The target is peroxisomal protein 2 from Schizosaccharomyces pombe.

Target sequence: MTHNTMLQRFNGLLEPTHLYIVSVVAYSACNRPDKISGIAKEAMEHVGPSIYPKLREALVKSSPLVGFPRTINSLREMTTNIPPPFPDEFARAADADIDTGKRGKIYFEKTYGKVTQRVLRSMQSSSLDLANIALDYAYGKVLSFNEVVSPLETSLMIIAALVPQDVNPQLRGHLKGALNHGATKEQVMSARNIALEISKECGIQFKGDIETL

Starting antibody Fv, with its heavy chain (HC) and light chain (LC) each numbered sequentially: VH: EVQLVQSGAEVKKPGSSVKVSCKASGGTFSSYAISWVRQAPGQGLEWMGVIIPIFGTANYAQKFQGRVTITADESTSTAYMELSSLRSEDTAVYYCARDYLWGEDAFDIWGQGTLVTVSS VL: NFMLTQPHSVSESPGKTVTISCTRSSGSIDSNYVQWYQQRPGSAPTTVIYEDNQRPSGVPDRFSGSIDSSSNSASLTISGLKTEDEADYYCQSYDSSNYHVVFGGGTKLTVL

Backbone model:
């Protein structure tokens, strides 16, 4: 009996590259690393081997949101079951020569726009250290590196990582932030709806309705 | 459809306290900020404070600091505003209003208002 | 905190256009979103403009919001005035350094 492909299951909601990025990250956030290799195989068959480093980078970029344990297991599933078609490299090697803290701040400000200071103050009210770690590490070193996974693709990946976690406050910011990074309303809502459908398949229970635009 | 339903009108004596409730029906508070805004007869809207229920943090306008306490009960989706040491000038309609967390949008939903009358 | 200053009252005839100003006393009007609320007598306020210039579902397109950086102000414009538009109108913004909400003083709109 033939299972539906991700492309068939979510026909026409996102272009294939975006669909596969959203799908692998959503399953990773659901702690379903066993799903990753099947999706990566489908992606390589449909798009070609060039998508493999994009999927790997999307999972790496998801790590501040999903957490290292789930990210490690998801990357291991992909690399163990699908030999990488290209040698791995330190994608961020050139970052040693730039101010990633400044890059992260600019990226954070573009994501949140006019509510940037309110978001920053909200984090600072709970922990000054957390606010600095979010800016310097999550935004500076991870999310604002866009040479492999673009700002638009990163925003869709963030949505896919957040929906399964039932974190409407952060999700709301990133739904609107995706528009600021060039996603259309349709792309944002598709990413959210795909991640929500994957979450339901994985048995994720939500406290209430998941945020929308 | 989410609605904010407030407790009924109250008549209070000077020096006492009042506690007004605000219950979300058809939704929860967990992803929202809840503000309290009052309006004395013939006057404008005056912001009193806000609670962010998921974090349990409240912030108050300086004018009300020390007299107002805003709380929330996530299990019942109800926010509360308590104003102590009541004076006649505290006679007003008290509104709760829902805002998205981070304050990005308007107060998208307002409660119906609760009249508090402070008289001897 | 900053203040938001509105005219106390404005009036205009049915079918005409009115503009209600909202001037920020310190810091830039562009730093935070501006909202507009309509309040009819005896009723709770309702949102007519959010995020500077967005209309909620159900608000007619004759309501519009704008920002003027040079005068450090926001404006609510109501075209094609109807008698049902007679209400008090409040602007509102945020002081994000303190998590505070700031309301303008309100404007009574009379449709003559």
């Amino acid at each position: 009996m033939t299972h539906n492909t991700m492309l068939q299951r979510f026909n026409g909601l996102l272009e294939p590259t975006h669909l596969y990025i959203v799908s692998v990250v959503a399953y990773s956030a659901c702690n379903r690393p066993d799903k990753i290799s099947g999706i990566a195989k489908e992606a390589m068959e449909h798009v070609g081997p060039s998508i493999y480093p994009k999927l790997r980078e999307a999972l790496v970029k998801s790590s501040p949101l999903v957490g290292f344990p789930r990210t490690i297991n998801s990357l291991r599933e992909m690399t163990t079951n699908i030999p990488p078609p290209f040698p791995d490299e330190f994608a961020r090697a050139a970052d040693a020569d730039i101010d990633t803290g400044k890059r992260g701040k600019i990226y954070f400000e573009k994501t949140y726009g006019k509510v940037t200071q309110r978001v920053l103050r909200s984090m600072q009210s709970s922990s000054l250290d957390l606010a600095n770690i979010a800016l310097d590490y999550a935004y500076g070193k991870v999310l604002s590196f866009n040479e492999v996974v673009s700002p638009l693709e990163t925003s869709l990946m963030i949505i896919a990582a957040l929906v399964p976690q039932d974190v409407n406050p952060q999700l709301r910011g990133h739904l609107k932030g995706a528009l600021n990074h060039g996603a259309t309303k349709e792309q944002v809502m598709s990413a959210r709806n795909i991640a929500l459908e994957i979450s339901k398949e994985c048995g994720i229970q939500f406290k209430g309705d998941i945020e929308t635009l | 459809e989410v609605q904010l339903v407030q407790s009924g009108a109250e008549v209070k004596k000077p020096g006492s306290s009042v506690k007004v409730s605000c219950k979300a029906s058809g939704g929860t508070f967990s992803s929202y900020a809840i503000s309290w805004v009052r309006q004395a007869p013939g006057q404008g809207l005056e912001w009193m404070g806000v609670i962010i229920p998921i974090f349990g943090t409240a912030n108050y306008a300086q004018k009300f600091q020390g007299r107002v306490t805003i709380t929330a009960d996530e299990s019942t989706s109800t926010a509360y505003m308590e104003l102590s040491s009541l004076r006649s000038e505290d006679t007003a309609v008290y509104y709760c209003a829902r805002d998205y967390l981070w304050g990005e949008d308007a107060f998208d939903i307002w409660g119906q208002g609760t009249l508090v009358t402070v008289s001897s | 905190n900053f203040m938001l200053t509105q005219p106390h009252s404005v009036s205009e005839s049915p079918g005409k256009t009115v503009t209600i100003s909202c001037t920020r006393s310190s810091g830039s009007i562009d730093s935070n979103y501006v909202q507009w609320y309509q309040q009819r007598p005896g009723s709770a306020p309702t949102t007519v403009i959010y995020e500077d210039n967005q209309r909620p579902s159900g608000v007619p397109d004759r309501f519009s919001g704008s920002i003027d950086s040079s005068s450090n102000s926001a404006s609510l414009t109501i075209s094609g005035l109807k008698t049902e538009d007679e209400a008090d109108y409040y602007c509102q913004s945020y002081d994000s350094s303190n998590y505070h909400v700031v309301f303008g003083g309100g404007t009574k709109l009379t449709v003559l």

None of these binders was made or assayed; all structures and binding effects are predictions.

The first mutant, HC W102M/E104Y with LC N32K, is predicted to bind as poorly as the starting design. It removes an indole and an acid from CDR-H3 and adds a positive charge to CDR-L1. Neither design can be placed reliably on the target, so there are no contacts to compare, and the starting design remains the baseline.

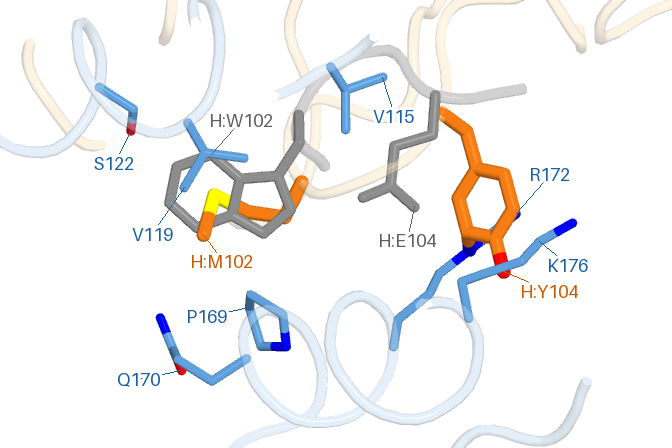
HC W102M/E104Y near target V119, P169, R172 and K176, with old side chains in gray, new ones in orange and target residues in blue. These views use one predicted model apiece and draw its polar contacts as dashes; the text goes by what most predictions agree on, which may be fewer bonds.

HC N59D/Y100S/L101Y is a far better predicted binder and becomes the baseline. The Fv now adopts a defined pose. In CDR-H3, HC S100 hydrogen-bonds to target R172, while HC Y101 packs against target S122 and hydrogen-bonds to it. HC D59, in CDR-H2, makes no persistent contact. This suggests that the reshaped CDR-H3 matters most, although no mutation is tested alone.

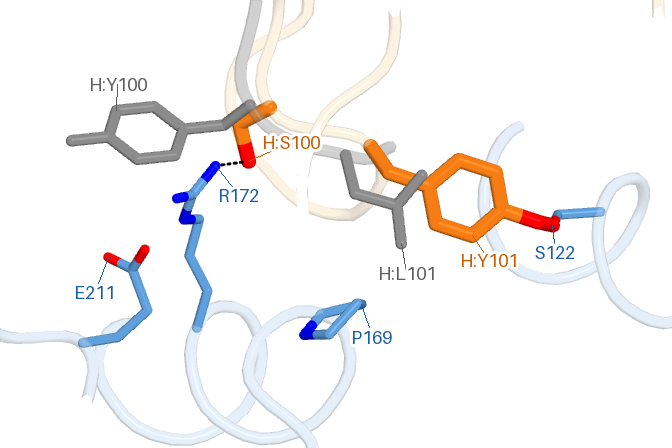
HC Y100S/L101Y with target S122, P169, R172 and E211.

The calculation strongly disfavors HC T28R/D59N with LC Y99H, and the baseline stands. Before mutation, LC Y99 rests against target R121 and neither HC position engages the target. The mutant has no reliable pose, and these few contacts do not explain so large a loss.

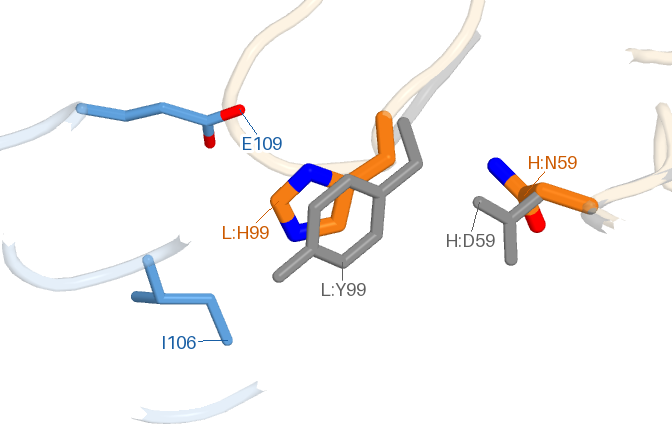
LC Y99H and HC D59N with target I106 and E109, the old binder superposed on the new pose.

HC E104Y alone leaves predicted binding about the same and is not retained. The salt bridge from HC E104 to target K176 disappears and the pose shifts, so that the tyrosine lies against target R118 and makes a backbone hydrogen bond to it. HC W102 and HC G103 also gain contacts with that arginine, while HC D99 loses its salt bridge to it. The gains and losses appear to cancel.

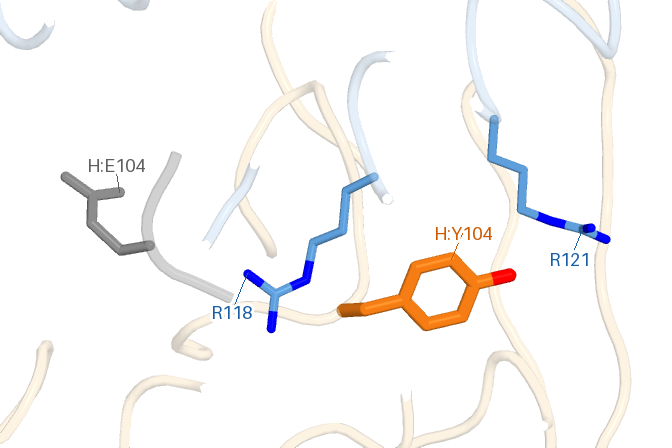
HC E104Y with target R118 and R121, the old binder superposed on the new pose.

HC W102F/A106Y with LC Y99H is neither favored nor disfavored, so the baseline is unchanged. HC F102 covers target V119, P169 and Q170 as the tryptophan does, suggesting that another hydrophobic ring can serve here. LC H99 keeps the packing on target R121, adds a hydrogen bond to it and reaches target R118. HC Y106 has no lasting contact, and LC Y33 loses its packing on target V115.

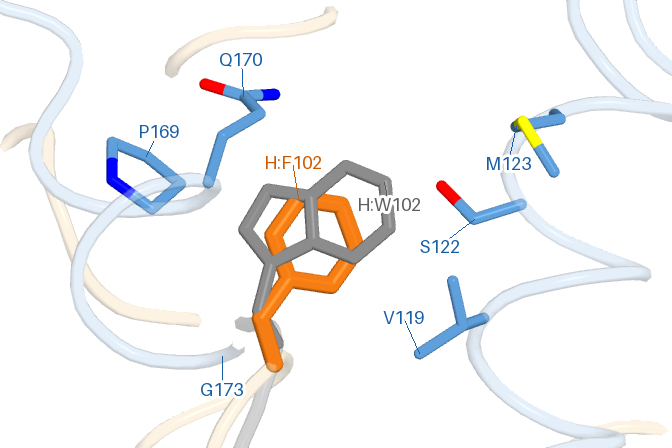
HC W102F among target V119, S122, M123, P169 and Q170.

HC T28R/S100L/E104W/D105E is predicted to destabilize the complex severely and is discarded. In the baseline, three of these positions make polar contacts with basic residues: HC S100 with target R172, HC E104 with target K176 and HC D105 with target R118. The mutant has no well-defined pose. Disturbing all three at once may be the cause, but no single mutation can be blamed.

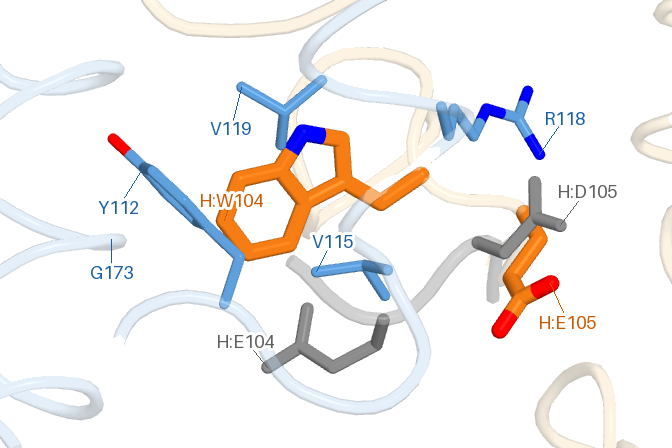
HC E104W/D105E with target Y112, V115, R118 and V119, the old binder superposed on the new pose.

HC T28R/S31D/D59N is favored by the calculation and becomes the baseline. Where HC T28 makes no stable contact, HC R28 forms a salt bridge with target D166, hydrogen-bonds to the backbone of target D166 and D209, and packs against target G208, despite the like charge of target K207 nearby. HC D31 keeps the serine's contact with target P169 and adds a hydrogen bond to target N168. The restored HC N59 stays out of the interface, so the wider reach of CDR-H1 is the likeliest explanation.

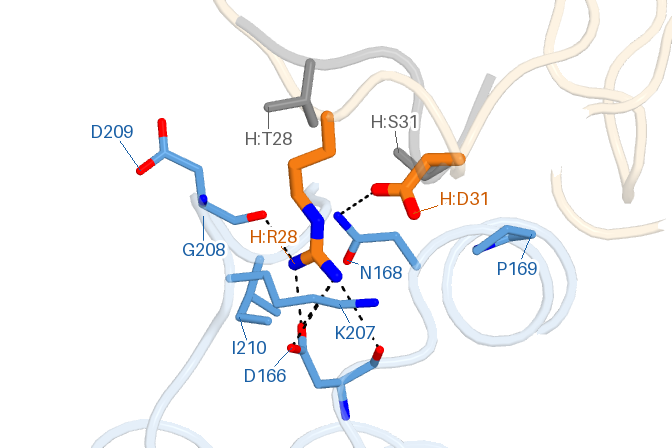
HC T28R/S31D with target D166, N168, P169, K207 and D209.

With HC D105Q and LC D30A, the predicted stability of the complex is essentially unchanged, and the pair is not kept. In this baseline model HC D105 only grazes target V115 and R118, and the glutamine only grazes target K176. LC residue 30 hydrogen-bonds to target K114 through its backbone, which alanine can do as well as aspartate.

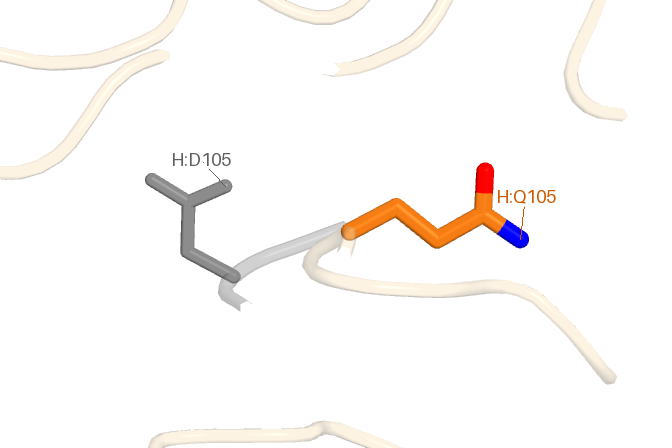
HC D105Q, the old binder superposed on the new pose, with no target residue close enough to draw.

Combining HC E104Y with LC V101W gives a better predicted binder, and both mutations are carried forward. HC Y104 trades the salt bridge with target K176 for packing against target R172 and K176, whose long side chains offer a good surface for an aromatic ring. LC W101 reaches target R118, which the smaller valine does not steadily contact. The earlier neutral result for HC E104Y points toward the tryptophan or the pairing, but that comparison used a different baseline.

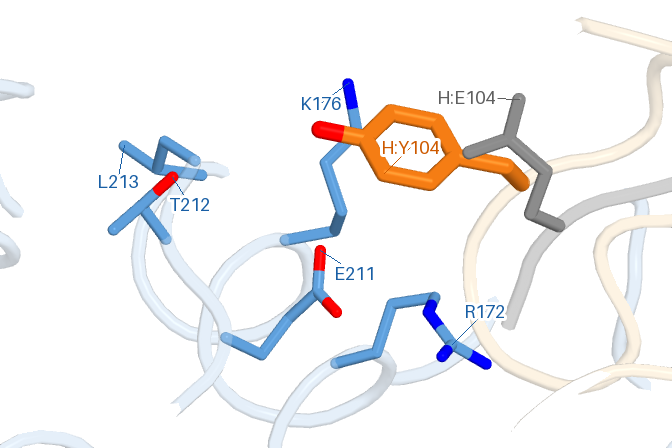
HC E104Y with target R172, K176, E211 and L213.

HC S100L with LC D30A is predicted to stabilize the complex and becomes the baseline. HC S100 has a backbone hydrogen bond to target R118, whereas the leucine makes only glancing contact with target R118 and R172. LC A30 forms a backbone hydrogen bond to target K114, which the aspartate merely brushes in this baseline. These small changes do not clearly account for the gain.

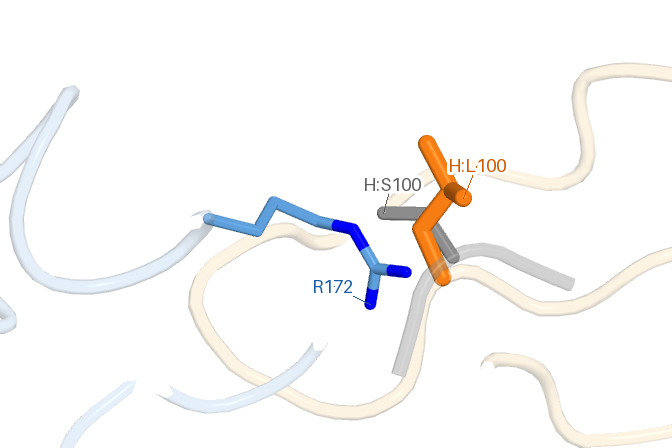
HC S100L beside target R172.

HC R28W/L100E/D105A with LC E51Q/S96Y is a far poorer predicted binder and is dropped. The mutations remove three salt bridges: HC R28 to target D166, HC D105 to target R118 and LC E51 to target K176. They also put a large ring where LC S96 fits against target Q117. No dependable pose remains. Lost charge pairing is a plausible cause, although the five mutations cannot be separated.

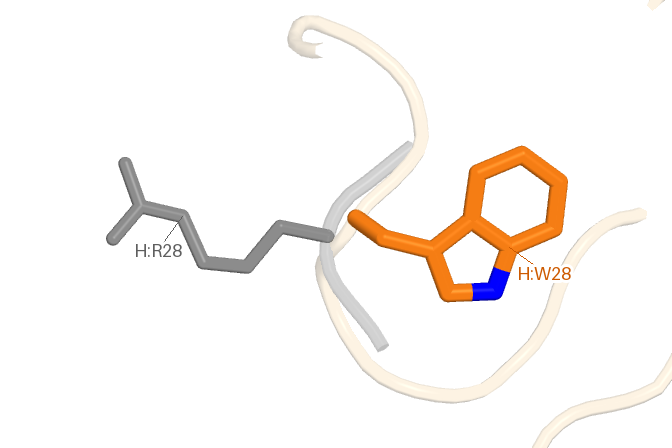
HC R28W, the old binder superposed on the new pose, with no target residue in drawing range.

HC D99Q/W102E with LC A30Y/Y33N/Y99W is heavily disfavored, leaving the baseline in place. HC D99 normally pairs with target R118, and LC Y33 lies against target K114 and V115. HC W102 hydrogen-bonds to target Y112 and nestles among target V119, S122, M123, P169 and Q170. The mutant cannot be positioned with confidence. A glutamate would be expected to suit that largely nonpolar pocket poorly, but the other mutations may contribute too.

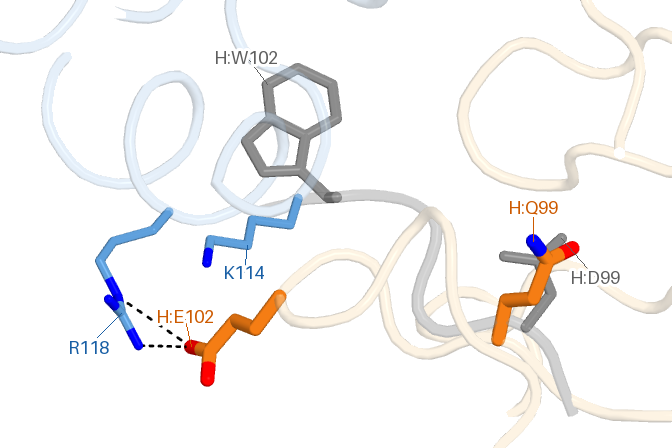
HC D99Q/W102E with target K114 and R118, the old binder superposed on the new pose.

The calculation slightly favors HC A106Y/I109Y with LC S31D/Y99H/H100E, and all five mutations enter the baseline. LC H99 packs against target R121 as the tyrosine does, and LC D31, like the serine, only skims target K114. The other three positions have no persistent contact before or after. Added negative charge may complement this basic surface, but direct contacts do not explain the small gain.

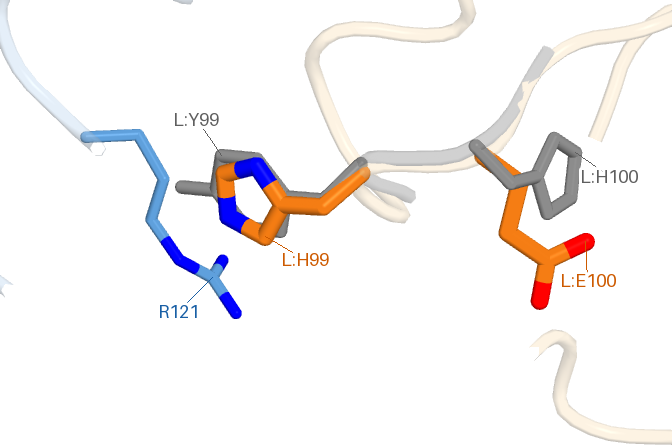
LC Y99H/H100E near target R121.

LC N32H makes no appreciable difference to predicted binding and is not adopted. Asparagine and histidine both make only marginal contact with target K114, consistent with a position at the rim of the interface. A new contact between HC T57 and target S125 brings no evident benefit.

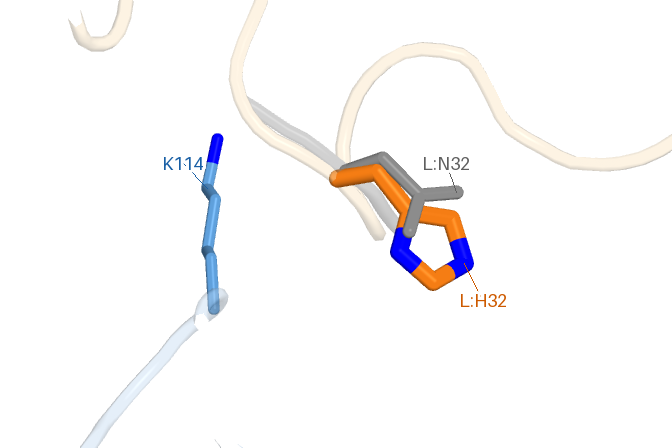
LC N32H beside target K114.

LC Y33W is a slightly poorer predicted binder, so the tyrosine stays. LC Y33 packs against both target K114 and V115, whereas the tryptophan keeps only the lysine contact. HC L100 and HC Y104 lose backbone hydrogen bonds to target R172 and R118, respectively, although HC F55 and HC Y101 gain contacts. The larger ring may fit less well here and subtly alter how CDR-H3 sits.

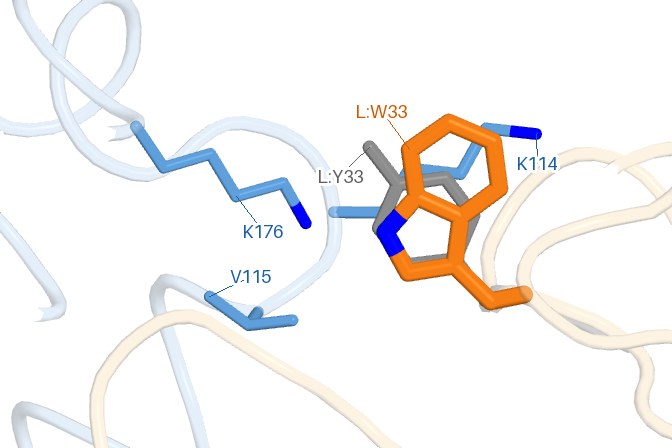
LC Y33W with target K114, V115 and K176.

HC F55S is roughly neutral in the calculation, and the baseline is retained. The phenylalanine, in CDR-H2, lightly touches target S122, S125 and S126, and the serine makes no stable contact. Losing the ring at so little cost suggests that it contributes little to the interface.

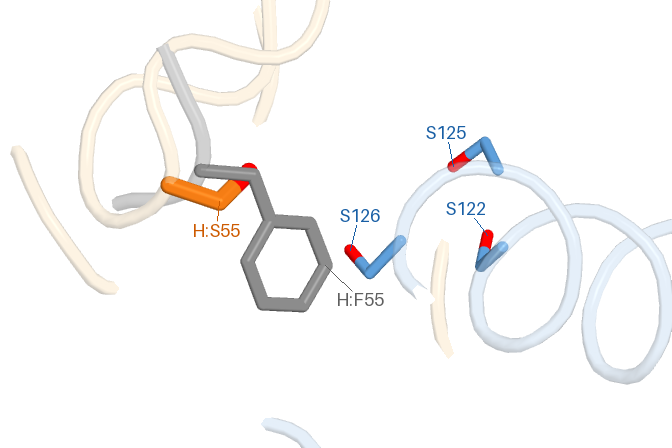
HC F55S with target S122, S125 and S126.

HC G27Y/T57A is predicted neither to stabilize nor to destabilize the complex and is not carried forward. HC residue 27 has no lasting contact as glycine or tyrosine, and HC residue 57 just reaches target S125 as threonine or alanine. HC R28 loses its packing on target G208 without an apparent penalty.

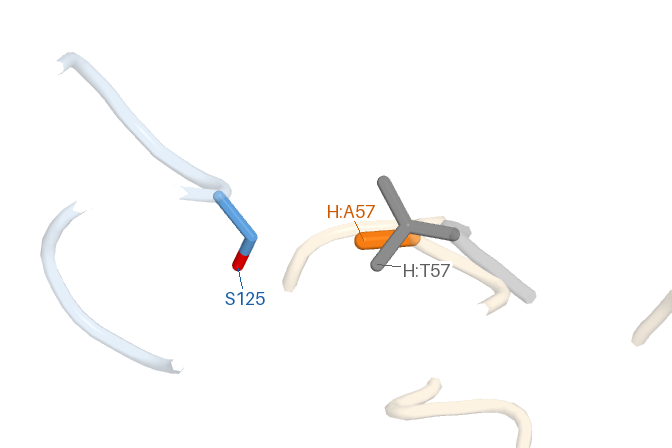
HC T57A beside target S125.

HC Y32Q/W102Y with LC Y33T is a poorer predicted binder and is rejected. HC Q32 gives up the ring's packing on target R172. HC Y102 still meets target V119 and P169, but lacks the tryptophan's hydrogen bond to target Y112 and its packing on target Y112, S122, M123 and Q170. LC T33 keeps target K114 and loses target V115. Reduced aromatic coverage probably underlies the result, though each site's share is unknown.

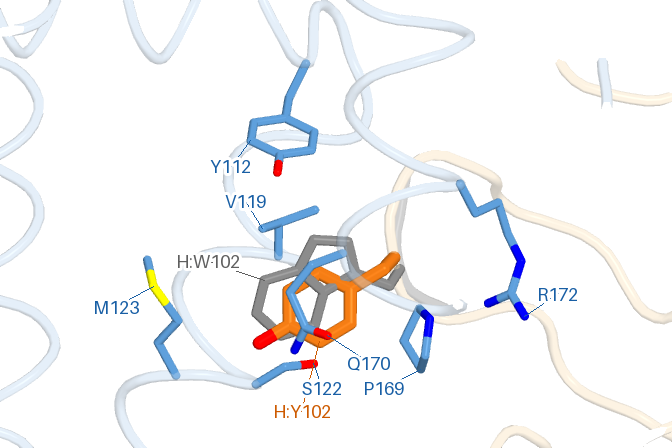
HC W102Y among target Y112, V119, S122, M123, P169 and Q170.

The best design overall carries HC T28R/S31D/Y100L/L101Y/E104Y/A106Y/I109Y and LC D30A/S31D/Y99H/H100E/V101W relative to the start. It is a far better predicted binder than the starting Fv, and its interface is modelled with confidence.

Its sequence is: VH: EVQLVQSGAEVKKPGSSVKVSCKASGGRFSDYAISWVRQAPGQGLEWMGVIIPIFGTANYAQKFQGRVTITADESTSTAYMELSSLRSEDTAVYYCARDLYWGYDYFDYWGQGTLVTVSS VL: NFMLTQPHSVSESPGKTVTISCTRSSGSIADNYVQWYQQRPGSAPTTVIYEDNQRPSGVPDRFSGSIDSSSNSASLTISGLKTEDEADYYCQSYDSSNHEWVFGGGTKLTVL

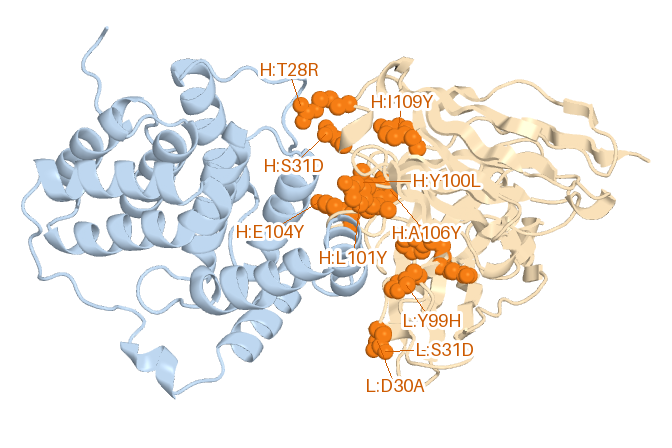
The whole final complex, with the target in pale blue, the binder in pale orange and side chains that differ from the start as orange spheres.

Against this target, the predictions favor a binder that fills one largely nonpolar pocket and meets the surrounding basic residues with acids and aromatic rings. The pocket, lined by target Y112, V119, M123 and P169, is occupied by HC W102, whose indole supplies both broad packing and a hydrogen bond. Phenylalanine is tolerated there in one combination. Next to it, HC Y101 covers target P169.

Among the basic residues, target R118 pairs with HC D99 and HC D105, target K176 with LC E51, and target K114 with LC D52. Rings pack along this same surface: HC Y32 and HC Y104 on target R172, LC Y94 and LC W101 on target R118, LC H99 on target R121, and LC Y33 on target K114 and V115. Not every acid is needed, since tyrosine can replace HC E104. At the edge of the site, the favored designs combine an arginine at HC 28, facing target D166, with an aspartate at HC 31, facing target N168.

The calculations disfavor removing several salt bridges together, replacing HC W102 with a more polar residue while also stripping other interface rings, and, mildly, enlarging LC Y33 to tryptophan. The substitutions tried at the peripheral positions HC 27, HC 55, HC 57 and LC 32 offer no predicted gain. Most of these preferences come from combined mutations and depend on context: HC T28R, HC S100L and LC Y99H each occur in a strongly disfavored mutant as well as in the design the predictions favor most.